Researcher: The target is a HicB family protein from Devosiaceae: MDSYLARFQPDGDGYLVTFPDIPEAITGGRTLSEALANAQDGLEVALLTYAGDGRPLPTPSPRPAEGGSFRRISVPAAIVAKLAFIDAFRASGMTQVALAAKLGKGETEVRRMLDPYHKTKLPTIEAGLRALGKRLVVRVEEAA

The starting nanobody, numbered sequentially along its chain, is: EVQLVESGGGLVQAGGSLRLSCVASGITLDDRVMAWYRQPPGNERDWVATIYRGFTRYADSVKGRFTVSRDNAKNTLYLQMNSLEPEDTATYYCWDTSNNIWGQGTLVTVSS

Here is the predicted structure of the unmutated complex.
Amino acid sequence: MDSYLARFQPDGDGYLVTFPDIPEAITGGRTLSEALANAQDGLEVALLTYAGDGRPLPTPSPRPAEGGSFRRISVPAAIVAKLAFIDAFRASGMTQVALAAKLGKGETEVRRMLDPYHKTKLPTIEAGLRALGKRLVVRVEEAA
Amino acid sequence: EVQLVESGGGLVQAGGSLRLSCVASGITLDDRVMAWYRQPPGNERDWVATIYRGFTRYADSVKGRFTVSRDNAKNTLYLQMNSLEPEDTATYYCWDTSNNIWGQGTLVTVSS
Repeated sequence: MDSYLARFQPDGDGYLVTFPDIPEAITGGRTLSEALANAQDGLEVALLTYAGDGRPLPTPSPRPAEGGSFRRISVPAAIVAKLAFIDAFRASGMTQVALAAKLGKGETEVRRMLDPYHKTKLPTIEAGLRALGKRLVVRVEEAA
Repeated sequence: EVQLVESGGGLVQAGGSLRLSCVASGITLDDRVMAWYRQPPGNERDWVATIYRGFTRYADSVKGRFTVSRDNAKNTLYLQMNSLEPEDTATYYCWDTSNNIWGQGTLVTVSS
């Protein structure tokens, strides 16, 4: 899950932004540049909220129709990595105490790693994934 | 310090109406994306409504019965709830999505 469709709709002097796959999320901006930045921020907050509530992430709709009203908004790699770690932990059945012991960390630090709203540095995410038997793979592609 | 304080909850009979308020301090509501969520007893928190400027979205379960609005002069978010049903029983929260700030909640109980 690395991008979601966003509809950009002119509204007075600015733009309204909605996400077909995330009905809770609306945002906008007074310029296209502001609306794009807010769409990025709004998407991140929405996905972290799903994770915080223990809900499965919305499935992105596949290929959009060509047109000026839709754009794909990418999920930043740091957010994708964080969510992947949280998902792997939840699927593992491991306790936070057990993960803390395996990582040599305090329970408070593991709690922060599992808090969707806490920023976790990439090396820490990688260590958490390794403790869960996972390997993080990064790919770089042409921007759409 | 940013705070959101909900009020207006209470006991109401099915078919009745309530208006919830969420007073903000430490921020202005003007350009913020604000939302209402509710948590029924013993259940997960559900999205109710979102407002951005003059644009609104509603969960299917409340569409046509609930209206979200704001009064920028009073720095207050409102949720007008009409045709209330027992399944609307929940603690209702307002949320500033940009700062990830939640209020303390106000309980709504709808009796048969």

How does it sit?

Modeller: Every structure and outcome here is computed, not measured. The binder's CDR2 lies across the target's strands, with Y52 against target L16, I26, T27 and G28. In CDR3, W95 rests on target helix residues V45 and T49. Binder D31 and framework R45 form salt bridges with target R30 and D53, respectively, and framework W47 covers target P23 and E24.

Researcher: Describe the binding consequence of V33M/Y52K/T97K.

Modeller: Decline, predicted to be steep. Binder V33 in CDR1 lay against target T27, Y52 covered the strands, and T97 in CDR3 grazed target V45. The variant has no reliable placement. Trading a flat ring for a flexible, charged lysine may hurt, but the replacements can't be judged separately.

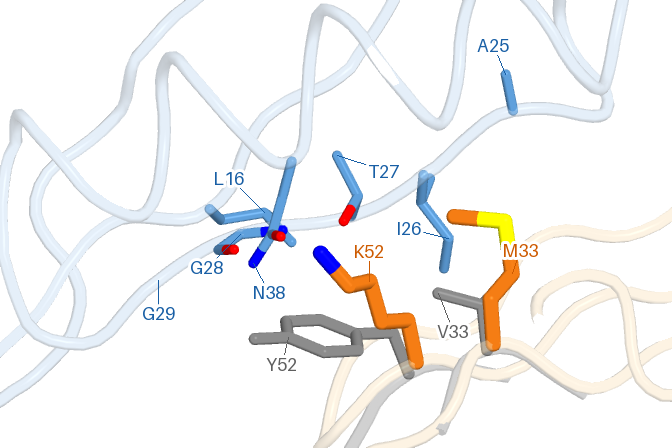
Y52K and V33M are overlaid on the earlier pose near target L16, I26 and T27, with old side chains gray, new ones orange and target residues blue. Here and below, any dashes link polar atoms that lie close in one sampled model; the description keeps to bonds found in a majority of the models.

Researcher: Does D31L/R57P/N100I still hold onto the target as well as the baseline?

Modeller: No, it is predicted to hold far less well and finds no dependable pose. Binder D31 paired with target R30, R57 lay on target I26, and N100 met target Y117. Leucine cannot form that salt bridge, and proline could distort CDR2.

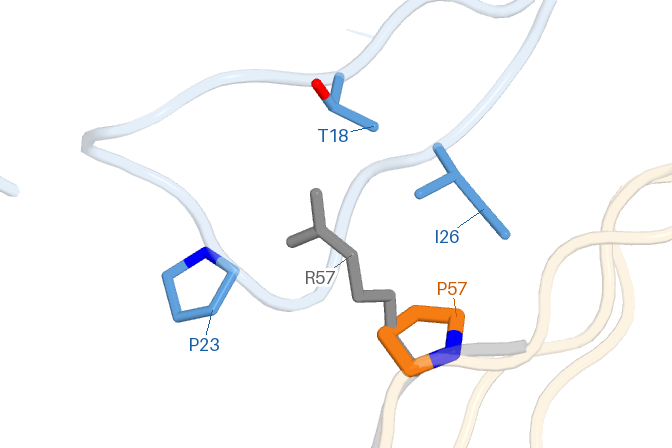
R57P is overlaid on the earlier pose beside target T18, P23 and I26.

Researcher: Tell me what T50L/F55Y/R57K does to affinity.

Modeller: It lowers predicted affinity sharply, leaving the placement uncertain. All lie in CDR2: T50 hydrogen-bonded to the backbone of target E24, F55 touched target D11 and L16, and R57 met target I26. Leucine lacks threonine's hydroxyl, which might matter here.

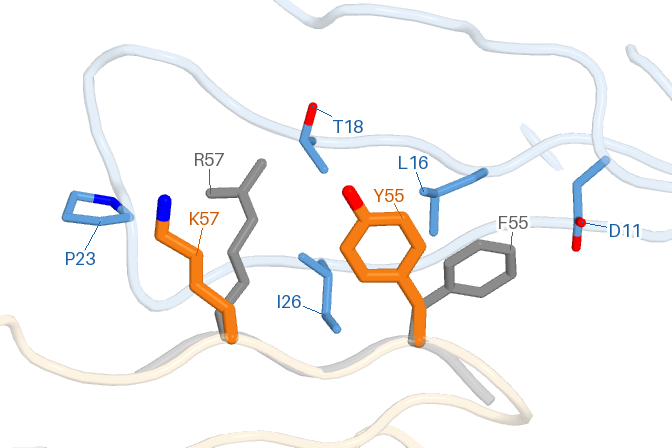
R57K and F55Y are overlaid on the earlier pose near target D11, L16 and I26.

Researcher: Does D31N/V33N/Y52W cost us anything in binding?

Modeller: Yes, much of the predicted binding, and no clear pose emerges. Binder N31 lacks the charge that paired with target R30, N33 brings a polar amide to target T27, and W52 may be too broad for tyrosine's place on the strands.

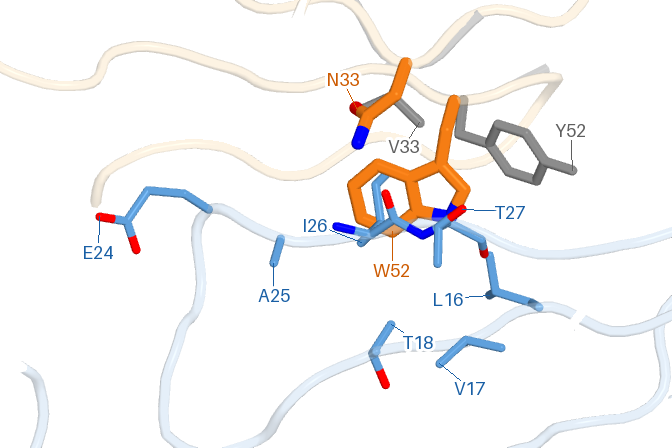
Y52W and V33N are overlaid on the earlier pose near target L16, I26 and T27.

Researcher: Which direction does affinity move with F55G?

Modeller: Far downward, in the prediction, with no trustworthy pose. Glycine removes the ring that lay against target D11 and L16 and makes CDR2 more flexible. Since this replacement comes alone, binder position 55 appears to need a side chain covering that leucine.

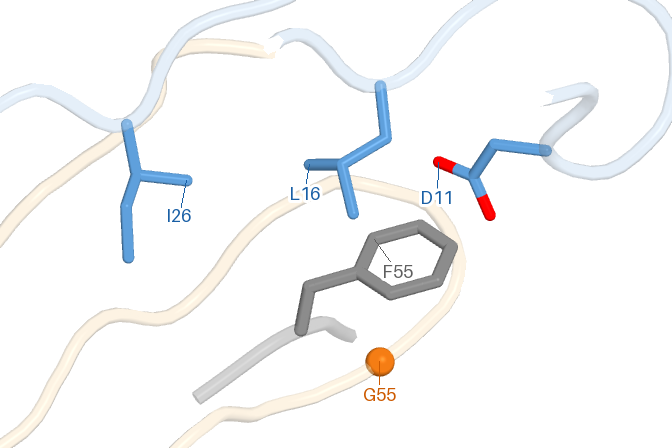
F55G is shown with target D11, L16 and I26.

Researcher: Imagine a binder differing from the baseline only by V33S/F55W/N100G. How would its affinity compare?

Modeller: Higher, as modelled, and it becomes the baseline. Where valine leaned on target T27, binder S33 hydrogen-bonds to the backbone of target I26; a small hydroxyl plausibly suits an exposed strand edge. W55 still covers target L16. G100 gives up target Y117 and only brushes target V45, while binder E44 now meets target D53. The credit can't be divided.

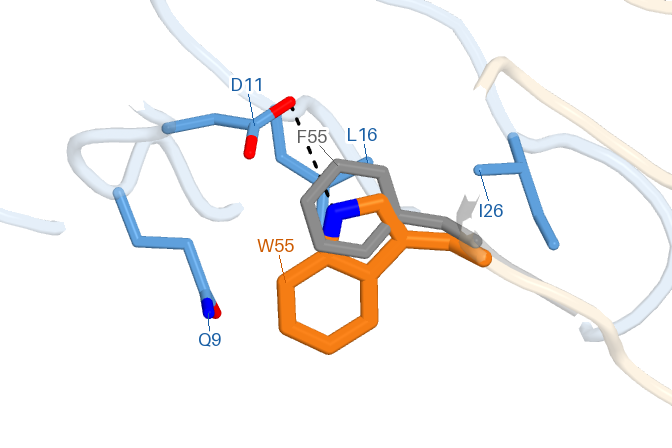
F55W is shown with target Q9, D11, L16 and I26.

Researcher: What is the consequence of T50Y/Y52W/N99M?

Modeller: Decline, a large one in the prediction. The binder shifts: Y50 hydrogen-bonds to target T27 and G28 instead of E24, and W52 leaves target L16 and I26 for G29, R30 and E34. M99 in CDR3 only skims the target. Binder Y37 picks up target E24, but S33 loses its backbone bond. The larger rings probably push CDR2 out of place.

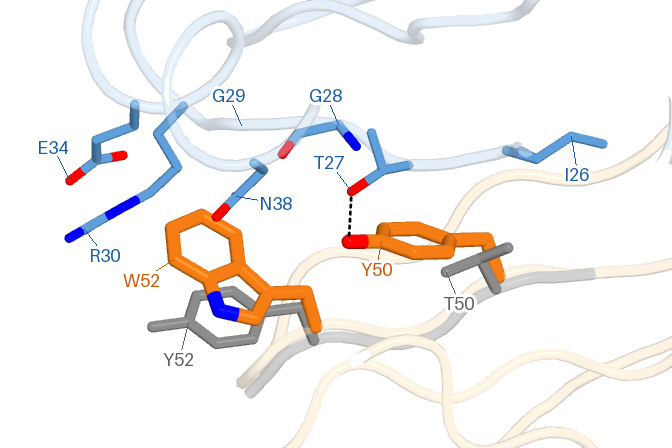
Y52W and T50Y are shown near target T27, G28, G29 and R30, with the old binder overlaid on the new pose.

Researcher: Does R53T/R57K hold on as well as the baseline?

Modeller: No, its predicted hold is much weaker, and its position is unresolved. In the baseline, binder R53 in CDR2 forms a salt bridge with target D11, which threonine cannot do. Lysine at 57 keeps the charge but lacks arginine's flat end, which may help against target I26.

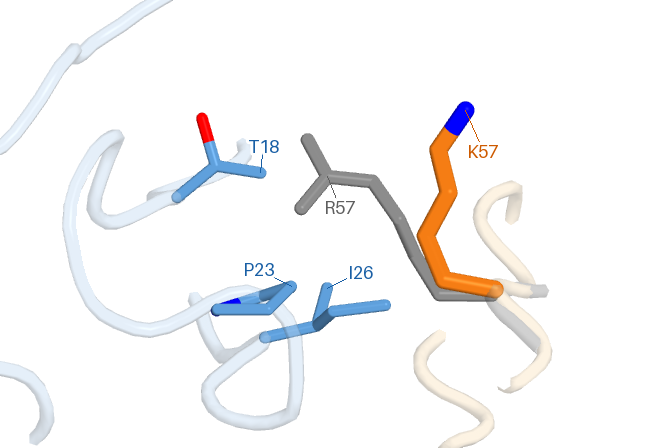
R57K is overlaid on the earlier pose beside target T18, P23 and I26.

Researcher: What does W55F/N99R do to affinity?

Modeller: It raises predicted affinity, and both replacements join the baseline. Binder F55 covers target L16 as tryptophan did, and neither asparagine nor arginine at 99 has a lasting target contact. The contacts don't explain this gain.

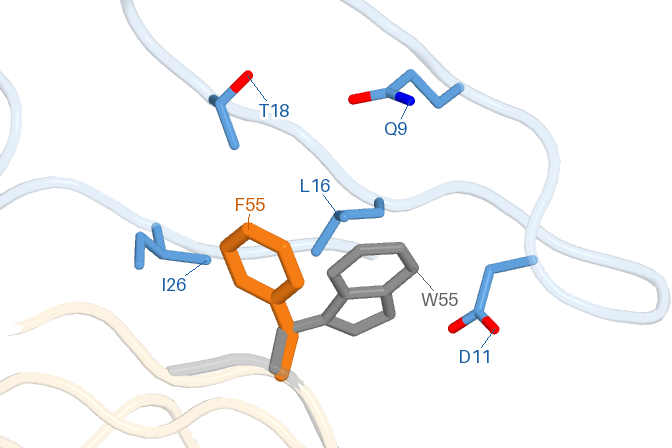
W55F is shown with target D11, L16, T18 and I26.

Researcher: Does D31V/F55P cost us any binding?

Modeller: Yes, the predicted loss is heavy. Binder V31 gives up the salt bridge to target R30. P55 still touches target L16, but binder Y52 loses that leucine, R53 loses target D11 and W95 loses target T49. Proline may be reshaping CDR2, though valine could contribute.

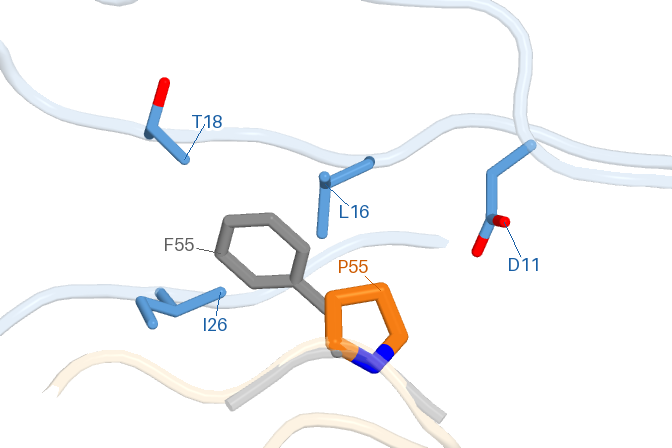
F55P is shown with target D11, L16, T18 and I26.

Researcher: Which way does affinity move with S33I/Y52V/R99N?

Modeller: Steeply downward, by prediction, with no settled pose. Isoleucine lacks the hydroxyl binder S33 offered to target I26. Valine is probably too short to replace Y52, which spans the strands and hydrogen-bonds to the backbone of target G29. Binder R99 had no steady contact to lose.

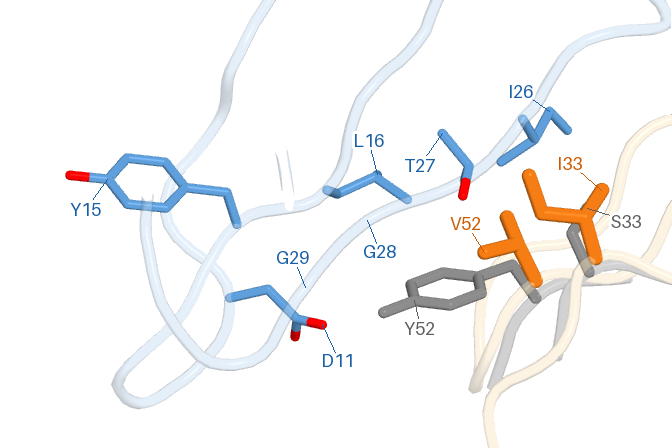
Y52V and S33I are overlaid on the earlier pose near target L16, I26, T27 and G28.

Researcher: Suppose the only difference is F55R/R57G. How does affinity compare?

Modeller: It is predicted to be comparable, so the baseline stays. Binder R55 keeps contact with target L16 and takes over the salt bridge to target D11 from binder R53. G57 loses arginine's hydrogen bond to the backbone of target P23 and hardly reaches target I26. Arginine's long hydrocarbon stem seems able to stand in for the ring at 55, at least in this pairing.

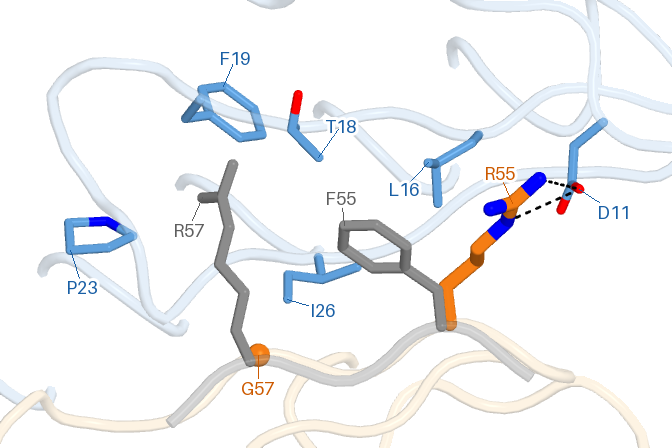
F55R and R57G are shown with target D11, L16, P23 and I26.

Researcher: Give me a word for the effect of D31E/T50L/R57L.

Modeller: Decline, computed to be severe, with no credible pose. Binder E31 keeps the charge facing target R30 but lengthens its reach. The leucines remove the side chains from binder positions that hydrogen-bonded to target E24 and P23. Purely hydrophobic groups may be a poor match for that loop backbone.

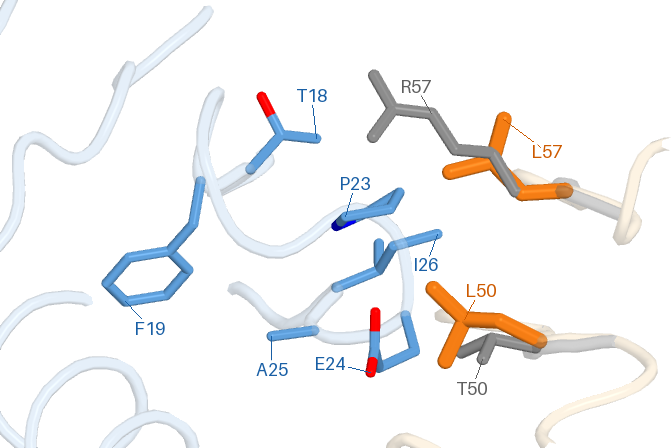
R57L and T50L are overlaid on the earlier pose near target P23, E24 and I26.

Researcher: Does Y52R/G100D keep its hold on the target?

Modeller: No, the predicted hold is far weaker. Binder R52 still lies along target I26, T27 and G28, but loses L16 and hydrogen-bonds to the backbone of T27 instead of G29. D100 only grazes target Y117, which binder W95 no longer contacts. Lost hydrophobic coverage at either place could be responsible.

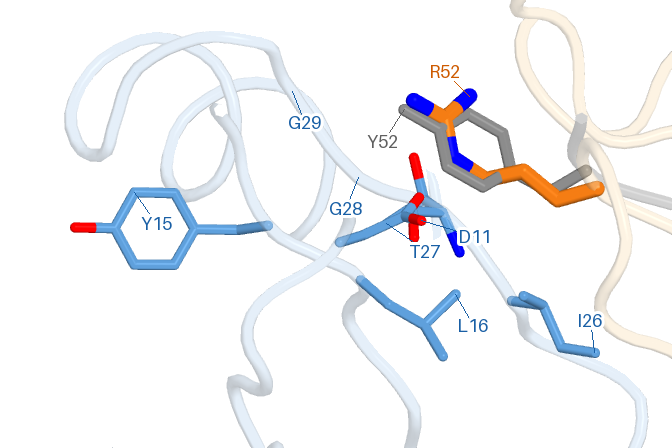
Y52R is shown with target L16, I26, T27, G28 and G29.

Researcher: Tell me what D31L/S98H does to affinity.

Modeller: It leaves predicted affinity about unchanged, and neither replacement is kept. Binder L31 rests against target R30 in place of the salt bridge. In CDR3, H98 reaches target N38, whereas serine skimmed target D41 and V45. The bridge therefore looks dispensable, unless histidine is compensating.

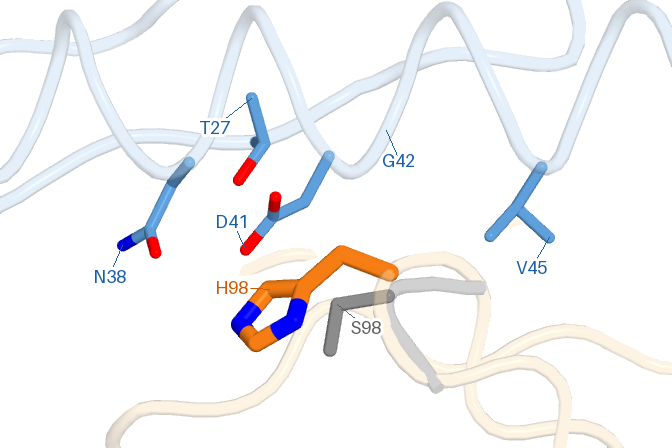
S98H is shown with target N38, D41, G42 and V45.

Researcher: Does S33Y cost us anything?

Modeller: Yes, a great deal of predicted binding, and the pose becomes unreliable. Tyrosine has a hydroxyl too, but carries it at the far end of a large ring. The space where binder S33 meets the backbone of target I26 is probably too tight for it.

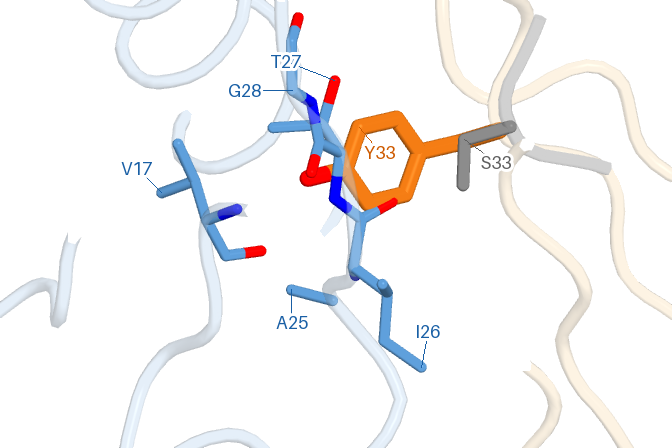
S33Y is overlaid on the earlier pose near target A25, I26 and T27.

Researcher: Where does affinity go with S33Q/D96V?

Modeller: A long way down, in the model. Binder Q33 touches target I26 without serine's hydrogen bond, and position 96 in CDR3 has no steady target contact before or after. Binder W95 loses target T49 and Y117, while binder Y37 picks up T49. Crowding at 33 would fit, although D96V could also disturb CDR3.

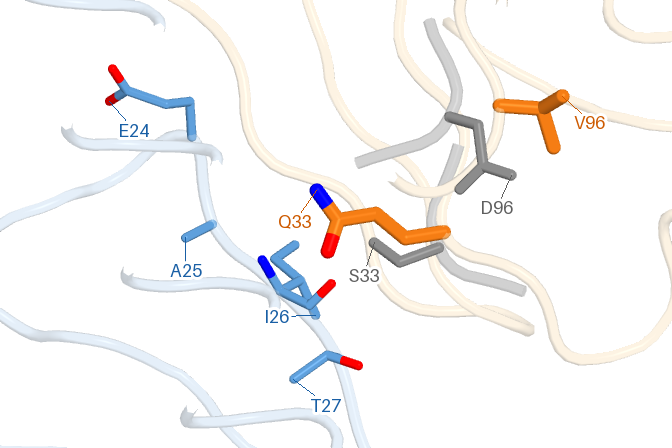
S33Q and D96V are shown with target E24, A25, I26 and T27.

Researcher: Imagine changing only W95F. How would that compare with the baseline?

Modeller: Its predicted affinity is much higher, and it becomes the baseline. Binder F95 keeps target V45 and Y117 but gives up T49, which framework W102 now covers. Binder R45 also nestles against target D53, and R57 against target P23. The smaller ring may let the surrounding residues seat more closely.

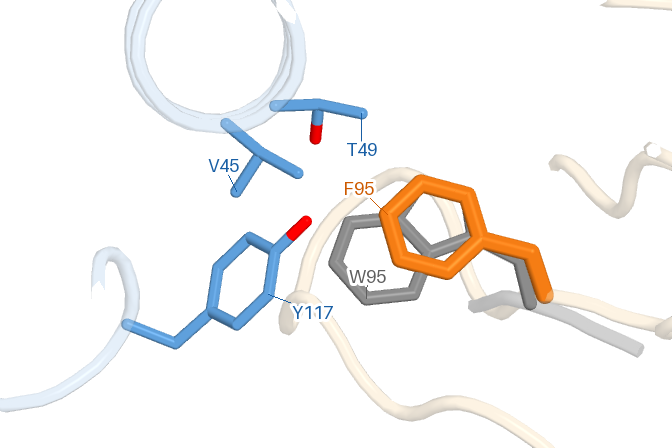
W95F is shown with target V45, T49 and Y117.

Researcher: Which design is best overall?

Modeller: The one carrying V33S/W95F/N99R/N100G: EVQLVESGGGLVQAGGSLRLSCVASGITLDDRSMAWYRQPPGNERDWVATIYRGFTRYADSVKGRFTVSRDNAKNTLYLQMNSLEPEDTATYYCFDTSRGIWGQGTLVTVSS

It is predicted to bind far better than the start, with a confidently modelled interface.

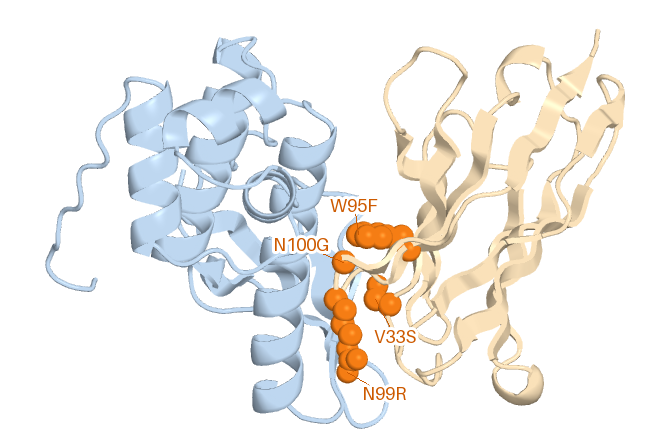
The final complex shows the target in pale blue and the binder in pale orange, with side chains that differ from the start as orange spheres.

Researcher: What does this target want from a binder?

Modeller: The predictions favor covering the target's strands around L16 and I26 with binder Y52 and a substantial side chain at 55. Phenylalanine suits 55, while tryptophan and arginine work in particular combinations. They also favor small hydroxyl residues against the target's backbone: binder S33 at target I26, and T50 at target E24.

At target V45 and Y117, the predictions clearly prefer phenylalanine to tryptophan at binder 95, with W102 alongside covering target T49 and hydrogen-bonding to target Y117. Binder W47 and R57 cover the loop around target P23. Binder R45, R53 and D31 complement target D53, D11 and R30, respectively, though D31 looks negotiable.

The clearest things to avoid are glycine at binder 55 and bulk at 33. Proline in CDR2 and replacing T50 or Y52 also go with large predicted losses, but always alongside other replacements, so those warnings are less certain.